A protein surface that mixes hydrocarbon with charge poses a chemical problem: a binder must shield the nonpolar side chains from water without stranding the charged ones. The site studied here, on a DUF1972 domain-containing protein from Bacilli, was of this kind, a largely helical patch of aliphatic and aromatic residues with lysines alongside. No binding was measured, and every structure and outcome below came from computational prediction.

The target sequence was: MNNVFIIGCKGIPANYGGFETFTDNLITRRKSSSIQYYVTCMSNDKKKQEEFNYNGSLCKNIFVPSIGPAKAILYDTKSLKWALEMIDKKSLQHGYVYILGCTIGPLINLFKEKFKNRGFKVLLNPDGHEWKRDKWSYPVKVYLKLSEKSMVKSADVTICDSLSIKAYIENDYSKFNPKTTYIAYGSDIVDPKLNSKSKRVKEYLDICQLVWLTKNTSYENV

The starting binder, a nanobody, was: QVQLQESGGGLVQAGGSLRLSCAASGSIDPNSILGWYRQAPGKQRELVAVILVDLTLYADSVKGRFTISRDNAKNTVYLQMDSLRPEDTAVYYCNANDVFKGLRNYWGQGTQVTVSS

Computed backbone of the complex, before any changes:
């Protein structure tokens, strides 16, 4: 059983946003019974902090107060803490933490060590130039850019949903030599020549199986 | 402009305790990200403890021995360090990302902690 925690999605079923649509489609359209998904959902209500099931995924409502620019940081941090608690509670031996977005750069090395010690790899979807978005004030844009740098440096794999983002990550962060990949929507991994006993090839195949994308029906608009 | 000043460092024997303080020159938003980092000679600076709202996180090397806390009335963050070990020897830095200032980043000048065997 491969365990996959998805962090940074605001909620499922999807009501808006690219990460929510991506996450909802990933868990709803999964073709493998060997993958257990764990998904956090943002709650603005202190009384809504329960775990629940959605399409075979274990979900958790995470309460976050309205605290301005730090809200997403607190949400992602609480979500990652819940993932560690769930790993320990269920005695999970290995898996992946798939972080959507780049809000917790100052904390990423702390979490990376904690997940590594539990047999978990950290996967990052860096989104697409979140620090450029007009809704952010200049100091927040500076924070998000620095946070992106730290998270790309620390992630085990940066999973890009477009070739242009992959090129951006490779060019802007080349000094870290980040491990990047692009996984096309709706692709099946059917290459039997990749059935190698090599740890690197097996790890790549596991990542590809975990980031199974259906054909063009769950496109993120970034 | 907020300035951070650490104090409470010094020489202590293994098994001992120290309490570090970090005083801010002005008000820091209660929802700011406050942390303690440390840097041993020849090593990179590492996050030791962080407090965000009511959430605390610790590096595994210090969990159960160190406690971060804050006093908003005094604009001060603390690091209580118990059961100190020689490997805790480092310069300790206070850090703040002030939510009121749009997550602007502030660093203290550091305070030396030396733990003798």
């Amino acid at each position: 059983m491969n365990n996959v925690f998805i962090i940074g999605c605001k909620g499922i079923p999807a009501n808006y946003g690219g990460f929510e649509t991506f996450t909802d489609n990933l868990i709803t359209r999964r073709k493998s019974s060997s993958i257990q998904y764990y998904v956090t959902c943002m709650s603005n209500d202190k009384k809504k902090q329960e775990e629940f099931n959605y399409n075979g995924s274990l979900c958790k409502n995470i309460f976050v107060p309205s605290i301005g620019p730090a809200k997403a940081i607190l949400y992602d941090t609480k979500s990652l803490k819940w993932a560690l608690e769930m790993i320990d509670k269920k005695s999970l031996q290995h898996g992946y933490v798939y972080i959507l977005g780049c809000t917790i750069g100052p904390l990423i090395n702390l979490f990376k060590e904690k997940f590594k010690n539990r047999g978990f790899k950290v996967l990052l979807n860096p989104d697409g130039h979140e620090w450029k978005r007009d809704k952010w004030s200049y100091p927040v844009k500076v924070y998000l850019k620095l946070s992106e740098k730290s998270m790309v440096k620390s992630a085990d794999v940066t999973i890009c949903d477009s070739l242009s983002i992959k090129a951006y990550i490779e060019n802007d962060y080349s000094k870290f030599n980040p491990k990047t990949t692009y996984i096309a929507y709706g692709s099946d991994i059917v290459d039997p020549k990749l059935n190698s006993k090599s740890k690197r090839v097996k790890e790549y195949l596991d990542i590809c199986q975990l980031v199974w994308l259906t054909k063009n029906t769950s496109y993120e608009n970034v | 402009q907020v300035q951070l000043q650490e104090s409470g460092g010094g020489l202590v024997q293994a098994g001992g305790s120290l309490r570090l303080s970090c005083a801010a020159s002005g008000s820091i938003d209660p929802n700011s990200i406050l942390g303690w980092y440390r840097q041993a000679p020849g090593k990179q600076r590492e996050l030791v403890a962080v407090i965000l709202v009511d959430l605390t996180l610790y590096a595994d090397s210090v969990k159960g021995r160190f406690t971060i806390s804050r006093d908003n009335a005094k604009n001060t963050v603390y690091l209580q360090m118990d059961s100190l070990r020689p490997e805790d020897t480092a310069v300790y830095y206070c850090n703040a990302n002030d939510v009121f200032k749009g997550l602007r980043n502030y660093w203290g000048q550091g305070t030396q902690v030396t733990v003798s065997s």

Residues are numbered sequentially along each chain, without an antibody numbering scheme. The binder's CDR1 and CDR3 loops lay near the target's Ile67, Ile73 and Tyr143, while CDR2 and adjacent framework reached from the target's Leu74 to Lys114. Each trial mutated the template, meaning the best binder so far, and was compared with it.

The first trial put tyrosine in place of Val50, tryptophan in place of Leu55 and arginine in place of Leu57, all in CDR2, with isoleucine in place of Leu103 in CDR3. The modelled interface deteriorated severely, and no reliable binding arrangement emerged. The original residues had all made nonpolar contacts, Val50 with the target's Leu107 and Leu57 with its Leu110 and Phe111. Added bulk or charge may have been unwelcome there, but no single mutation could be blamed.

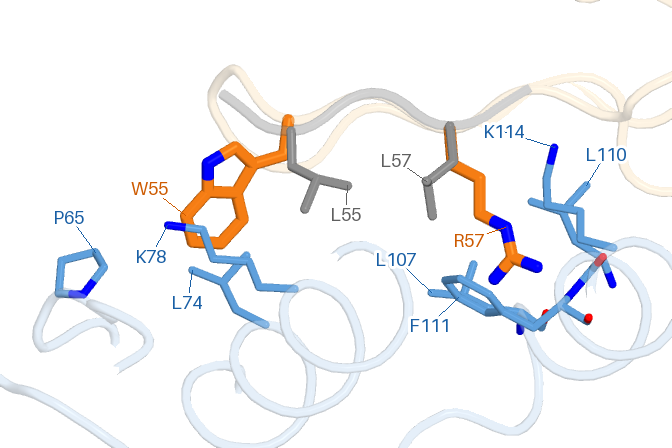
Tryptophan in place of Leu55 and arginine in place of Leu57, overlaid on the template's pose near the target's Leu74, Leu110 and Phe111, with old side chains gray, new ones orange and target residues blue. Here and below, any dashes link polar atoms that lie close in one sampled model; the discussion ignores those that don't recur across predictions.

With valine in place of Leu55, isoleucine in place of Leu57, and, in CDR3, leucine in place of Asn97 and glutamate in place of Asp98, the binder was predicted to bind more weakly. Both β-branched CDR2 residues lost the target's Lys81, and Val55 also lost Thr77. Leu97 reached the target's Pro106 and the binder's Asp54 paired with Lys78, but these gains apparently did not compensate. Position 98 had no lasting partner in either form.

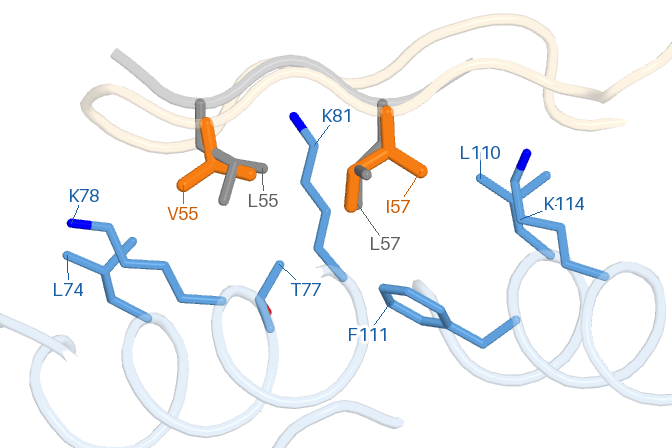
Isoleucine in place of Leu57 and valine in place of Leu55, with the target's Leu74, Lys78, Lys81, Leu110 and Phe111.

Tryptophan in place of Leu55, this time alone, scored below the template. The indole kept leucine's contacts with the target's Leu74, Thr77, Lys78 and Lys81, added Leu107 and Phe111, and hydrogen bonded to the Thr77 backbone. These contacts did not explain the decline; a more extensive interface was not necessarily a better one.

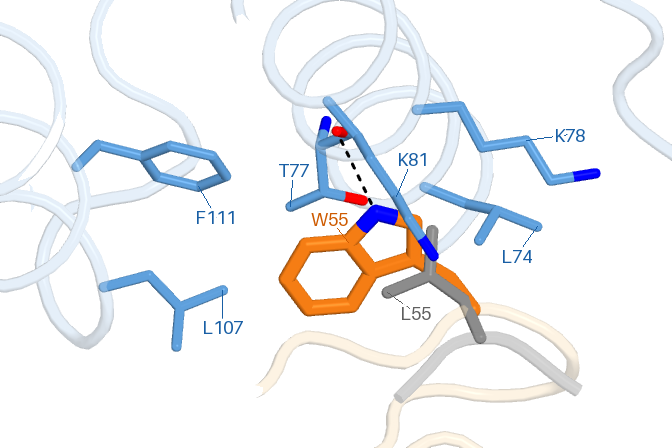
Tryptophan in place of Leu55, among the target's Leu74, Thr77, Lys81, Leu107 and Phe111.

Phenylalanine in place of Leu52, in CDR2, improved the modelled interface and was carried forward. The ring rested on the target's Ile73 and Leu74, as leucine had, and its broader face probably covered this nonpolar pair more fully. Nearby, the binder's Leu55 lost contact with Leu74, and Asp54 formed a salt bridge with the target's Lys78. That bridge had also appeared in poorer variants, so it was no guarantee of improvement.

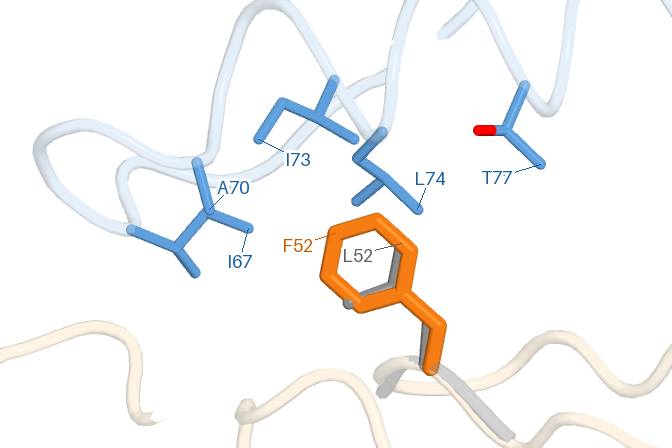
Phenylalanine in place of Leu52, beside the target's Ala70, Ile73 and Leu74.

Serine in place of Leu55 was next combined with valine in place of Asn97, asparagine in place of Phe100 and leucine in place of Gly102, the latter three in CDR3. The variant was predicted to bind much worse. Leucine had lain against the target's Thr77, Lys78 and Lys81, whereas serine only grazed that helix. Leu102 met the target's Pro139 but lacked glycine's main-chain hydrogen bond to Val140, and positions 97 and 100 made only faint contacts. The lost packing at 55 was a plausible, though untested, cause.

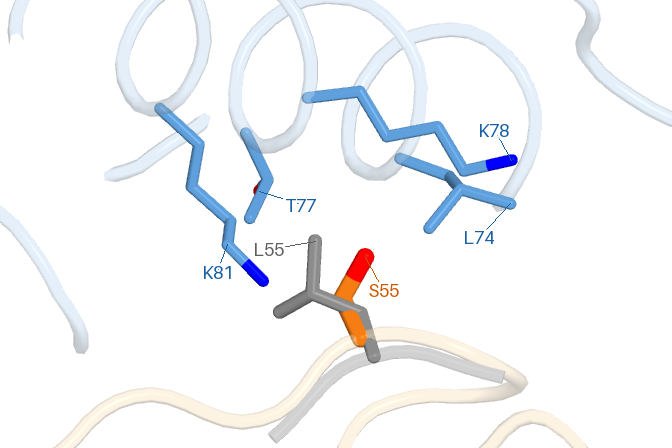
Serine in place of Leu55, facing the target's Leu74, Thr77, Lys78 and Lys81.

When tyrosine stood in place of Asp54 in CDR2, the design scored below the template. Tyrosine lay against the target's Pro65, Leu74 and Lys78 and hydrogen bonded to the lysine, but it could not reproduce aspartate's salt bridge. The result suggested that Lys78 was better served by an opposite charge than by a larger neutral neighbour.

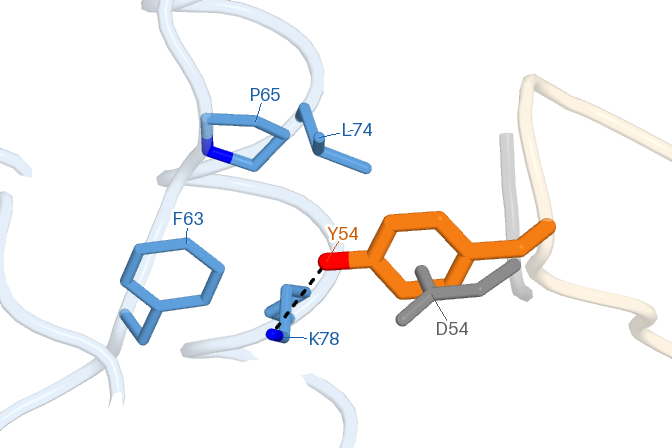
Tyrosine in place of Asp54, with the target's Pro65, Leu74 and Lys78.

Arginine in place of Phe52 caused a large deterioration of the modelled interface, leaving no dependable pose. The target's Ile73 and Leu74, which had supported the ring, offered nothing to balance a guanidinium group, and stripping water from that charge would presumably be costly.

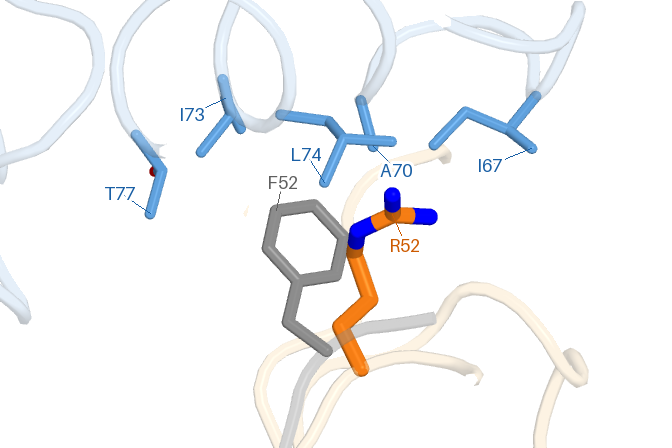
Arginine in place of Phe52, overlaid on the template's pose beside the target's Ile73 and Leu74.

The next trial was confined to CDR3, with leucine in place of Asn97, aspartate in place of Phe100, glutamate in place of Gly102 and tyrosine in place of Leu103. This binder was predicted to bind more tightly, and it became the template. Glu102 exchanged glycine's main-chain bond to the target's Val140 for a hydrogen bond to Ser137, while packing against Val140. Tyr103 kept leucine's contact with the target's Tyr143 but traded Ile73 for Val140. Leu97 and Asp100 only brushed the target, although aspartate replaced a ring that had no steady partner and may have suited that exposure better. The credit belonged to the set as a whole.

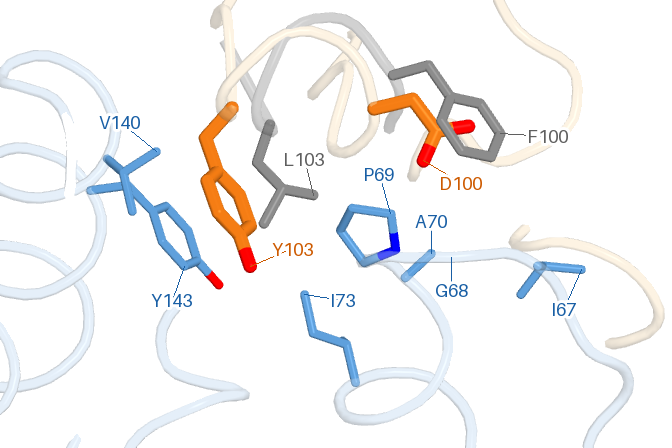
Tyrosine in place of Leu103 and aspartate in place of Phe100, with the target's Ile67, Pro69, Val140 and Tyr143.

Phenylalanine in place of Asn31 in CDR1, together with tyrosine in place of Phe52, glutamate in place of Asp54 and phenylalanine in place of Tyr58 in CDR2, scored far below the template. The complex could not be placed with confidence. Asn31 had hydrogen bonded to the backbone of the target's Ile67, which a phenyl side chain cannot do, and Tyr52 would bring a hydroxyl toward nonpolar Ala70, Ile73 and Leu74. Either might have contributed, as might the conservative changes at positions that had engaged the target's Lys78 and Lys114.

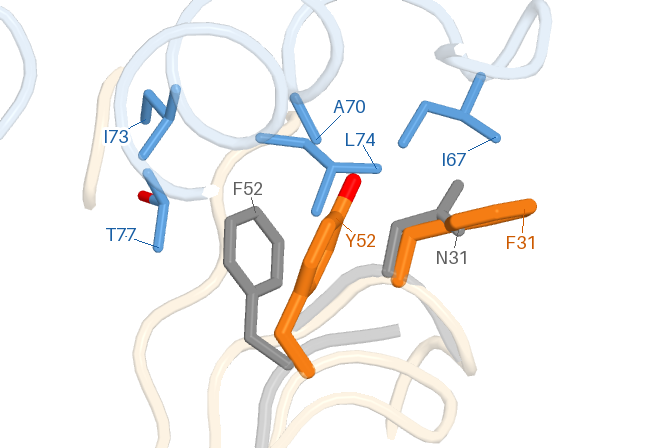
Tyrosine in place of Phe52 and phenylalanine in place of Asn31, overlaid on the template's pose near the target's Ile67, Ile73 and Leu74.

Serine in place of Asp29 in CDR1, leucine in place of Phe52, valine in place of Leu55 and phenylalanine in place of Tyr103 left predicted binding essentially unchanged, and the template was kept. Position 29 stayed clear of the target. Leu52 lost the target's Ala70, and Val55 gave up Leu74 and Thr77 while reaching Lys81. Phe103 held the target's Val140 and Tyr143 and added Ile73, so gains and losses may have cancelled. The hydroxyl at 103 seemed dispensable in this combination.

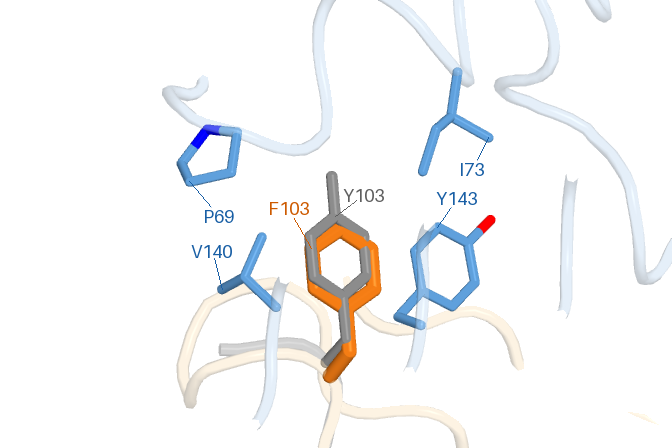
Phenylalanine in place of Tyr103, with the target's Ile73, Val140 and Tyr143.

With tyrosine in place of Thr56 in CDR2, the design scored level with the template and was not adopted. Both residues made only glancing contact with the target's Lys81, so the larger side chain probably had little to engage.

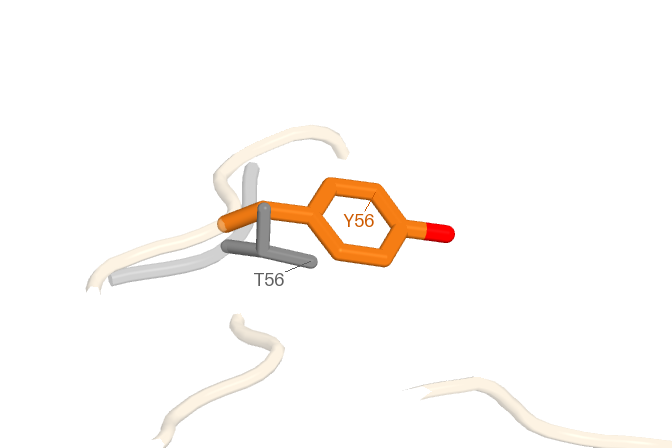
Tyrosine in place of Thr56, with no target residue close enough to be drawn.

The modelled interface deteriorated sharply with arginine in place of Ile33 in CDR1, glutamine in place of Leu57, threonine in place of Ala59 in CDR2 and methionine in place of Leu97. The binder adopted a different pose, with Arg33 and Met97 against the target's Tyr204 and Gln57 along its Ala184 to Ser187. The new hydrogen bonds there belonged to a much poorer model. Ile33 had lain near the target's Ile73 and Leu107, and Leu57 on Leu110 and Phe111, so polar replacements may have made the original site untenable.

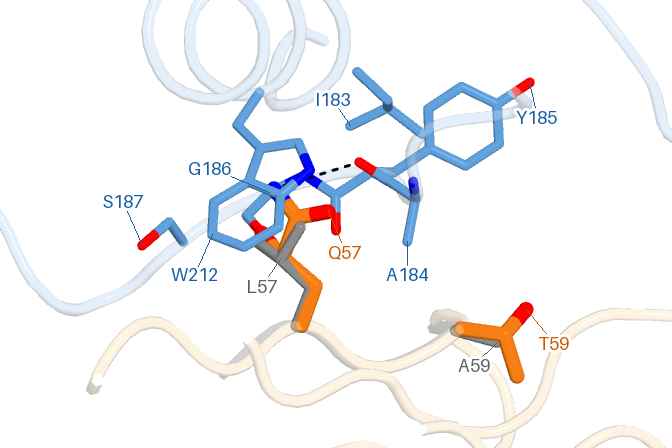
Glutamine in place of Leu57 and threonine in place of Ala59, with the old binder overlaid on the new pose near the target's Ala184, Tyr185 and Ser187.

A variant with methionine in place of Phe52, tyrosine in place of Leu55, glutamate in place of Thr56 and tyrosine in place of Leu97 was predicted to bind far more weakly. No trustworthy pose was obtained. Positions 56 and 97 had been marginal, whereas Phe52 and Leu55 had together covered the target helix from Ala70 to Lys78. Altering both was a likely source of trouble, though the effects could not be separated.

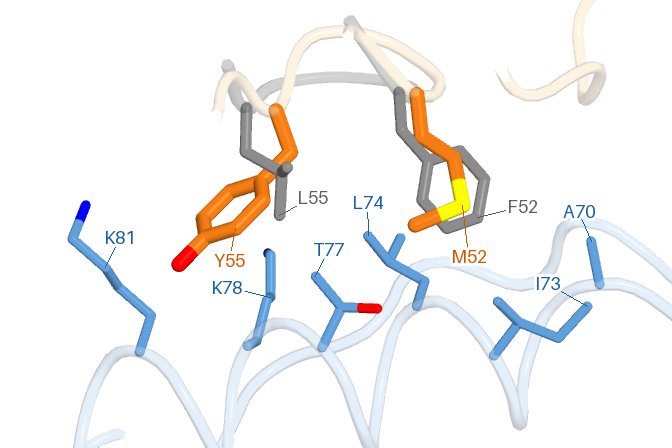
Tyrosine in place of Leu55 and methionine in place of Phe52, with the target's Ile73, Leu74, Thr77 and Lys78.

Serine in place of Asn31 made no appreciable difference to predicted binding, and the template stood. Serine still touched the target's Ile67 but lost the hydrogen bond to its backbone. That bond therefore appeared to contribute little, and its loss alone was unlikely to explain the earlier Phe31 variant.

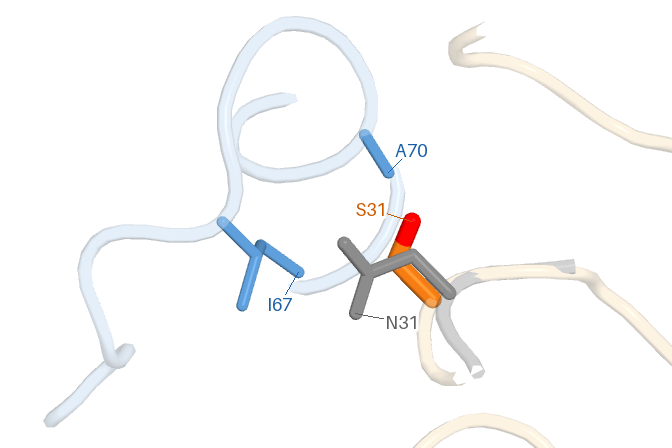
Serine in place of Asn31, near the target's Ile67 and Ala70.

Proline in place of Ile33, leucine in place of Phe52, glycine in place of Glu102 and leucine in place of Tyr103 gave a binder predicted to bind worse. Pro33 had no stable contact with the target. Gly102 recovered its main-chain bond to the target's Val140 but gave up Ser137, while Leu103 left Val140 for Pro69, Ala70 and Ile73, keeping Tyr143. The binder's Val99 lost the target's Ile73. Much of the earlier gain had presumably been undone.

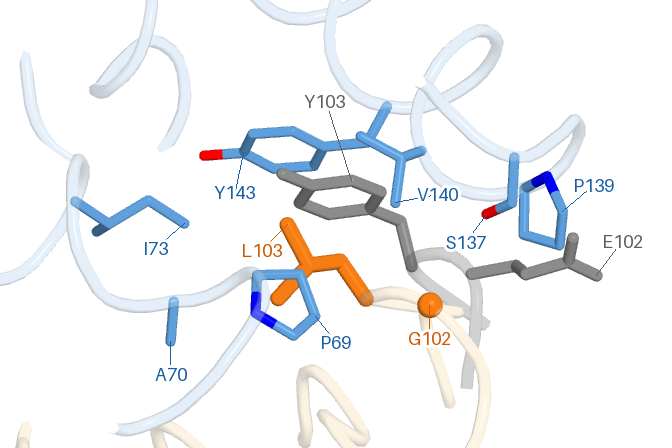
Leucine in place of Tyr103 and glycine in place of Glu102, with the target's Ile73, Ser137, Val140 and Tyr143.

With serine in place of Asp29, leucine in place of Ile33, leucine in place of Phe52 and glycine in place of Glu102, the design scored about the same as the template, which was retained. Leu33 settled against the target's Pro106 and Leu107, perhaps offsetting the lost contacts of position 52 with Ala70 and position 102 with Ser137. The preceding variant shared the mutations at 52 and 102, and position 29 made no steady contact. The difference between them thus pointed to the residue at 33, the aromatic ring at 103, or both.

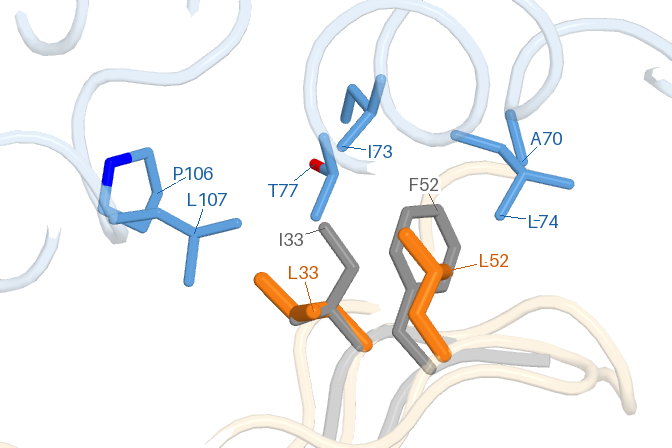
Leucine in place of Phe52 and leucine in place of Ile33, with the target's Ile73, Leu74, Pro106 and Leu107.

Aspartate in place of Phe52 scored far below the template. The pose shifted, aspartate kept only the target's Leu74 among the ring's partners, and the binder's Val99 lost Ile73. Since arginine had also fared badly here, this nonpolar patch seemed to reject charge of either sign.

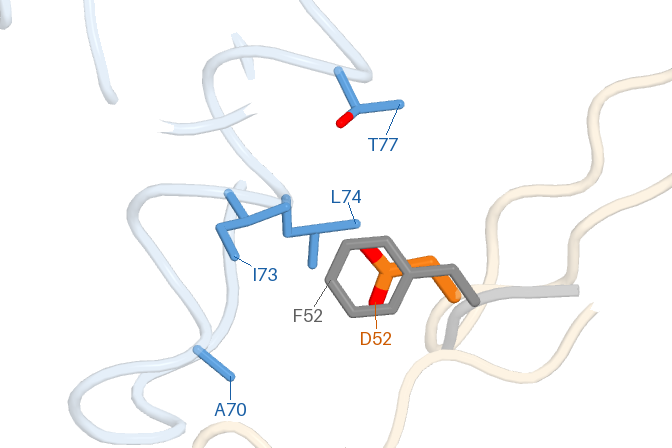
Aspartate in place of Phe52, beside the target's Ala70, Ile73 and Leu74.

The best design overall was the template from the eighth trial, carrying Phe52, Leu97, Asp100, Glu102 and Tyr103. It scored far above the starting nanobody, and its interface was predicted with confidence.

Its sequence was: QVQLQESGGGLVQAGGSLRLSCAASGSIDPNSILGWYRQAPGKQRELVAVIFVDLTLYADSVKGRFTISRDNAKNTVYLQMDSLRPEDTAVYYCNALDVDKEYRNYWGQGTQVTVSS

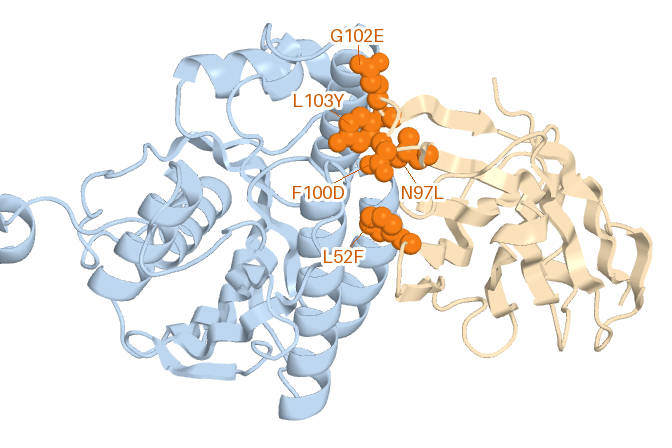
The whole final complex, with the target pale blue, the binder pale orange and the side chains that differ from the start as orange spheres.

The predictions favored a nonpolar core with polar partners at its rim. Binder position 52, over the target's Ala70, Ile73 and Leu74, preferred phenylalanine, with leucine serviceable. Aliphatic residues completed the core: Leu55 against the target's Leu74, Thr77 and Lys78, Leu57 against Leu110 and Phe111, and Leu47, Val50, Val53 and Val99 around them. In CDR3, the best designs had an aromatic ring at 103 against the target's Val140 and Tyr143, although it was never tested alone. At the rim, the binder's Asp54 paired with the target's Lys78, and its Asp60, never mutated, with Lys114. Glu102 bonded to the target's Ser137 but seemed replaceable, and binder positions 29, 31 and 56 tolerated some change. The predictions argued against charge at 52, tryptophan at 55 and tyrosine at 54, and less conclusively against polar residues at 33, 55 and 57. They gave no support to adding contacts merely for their number.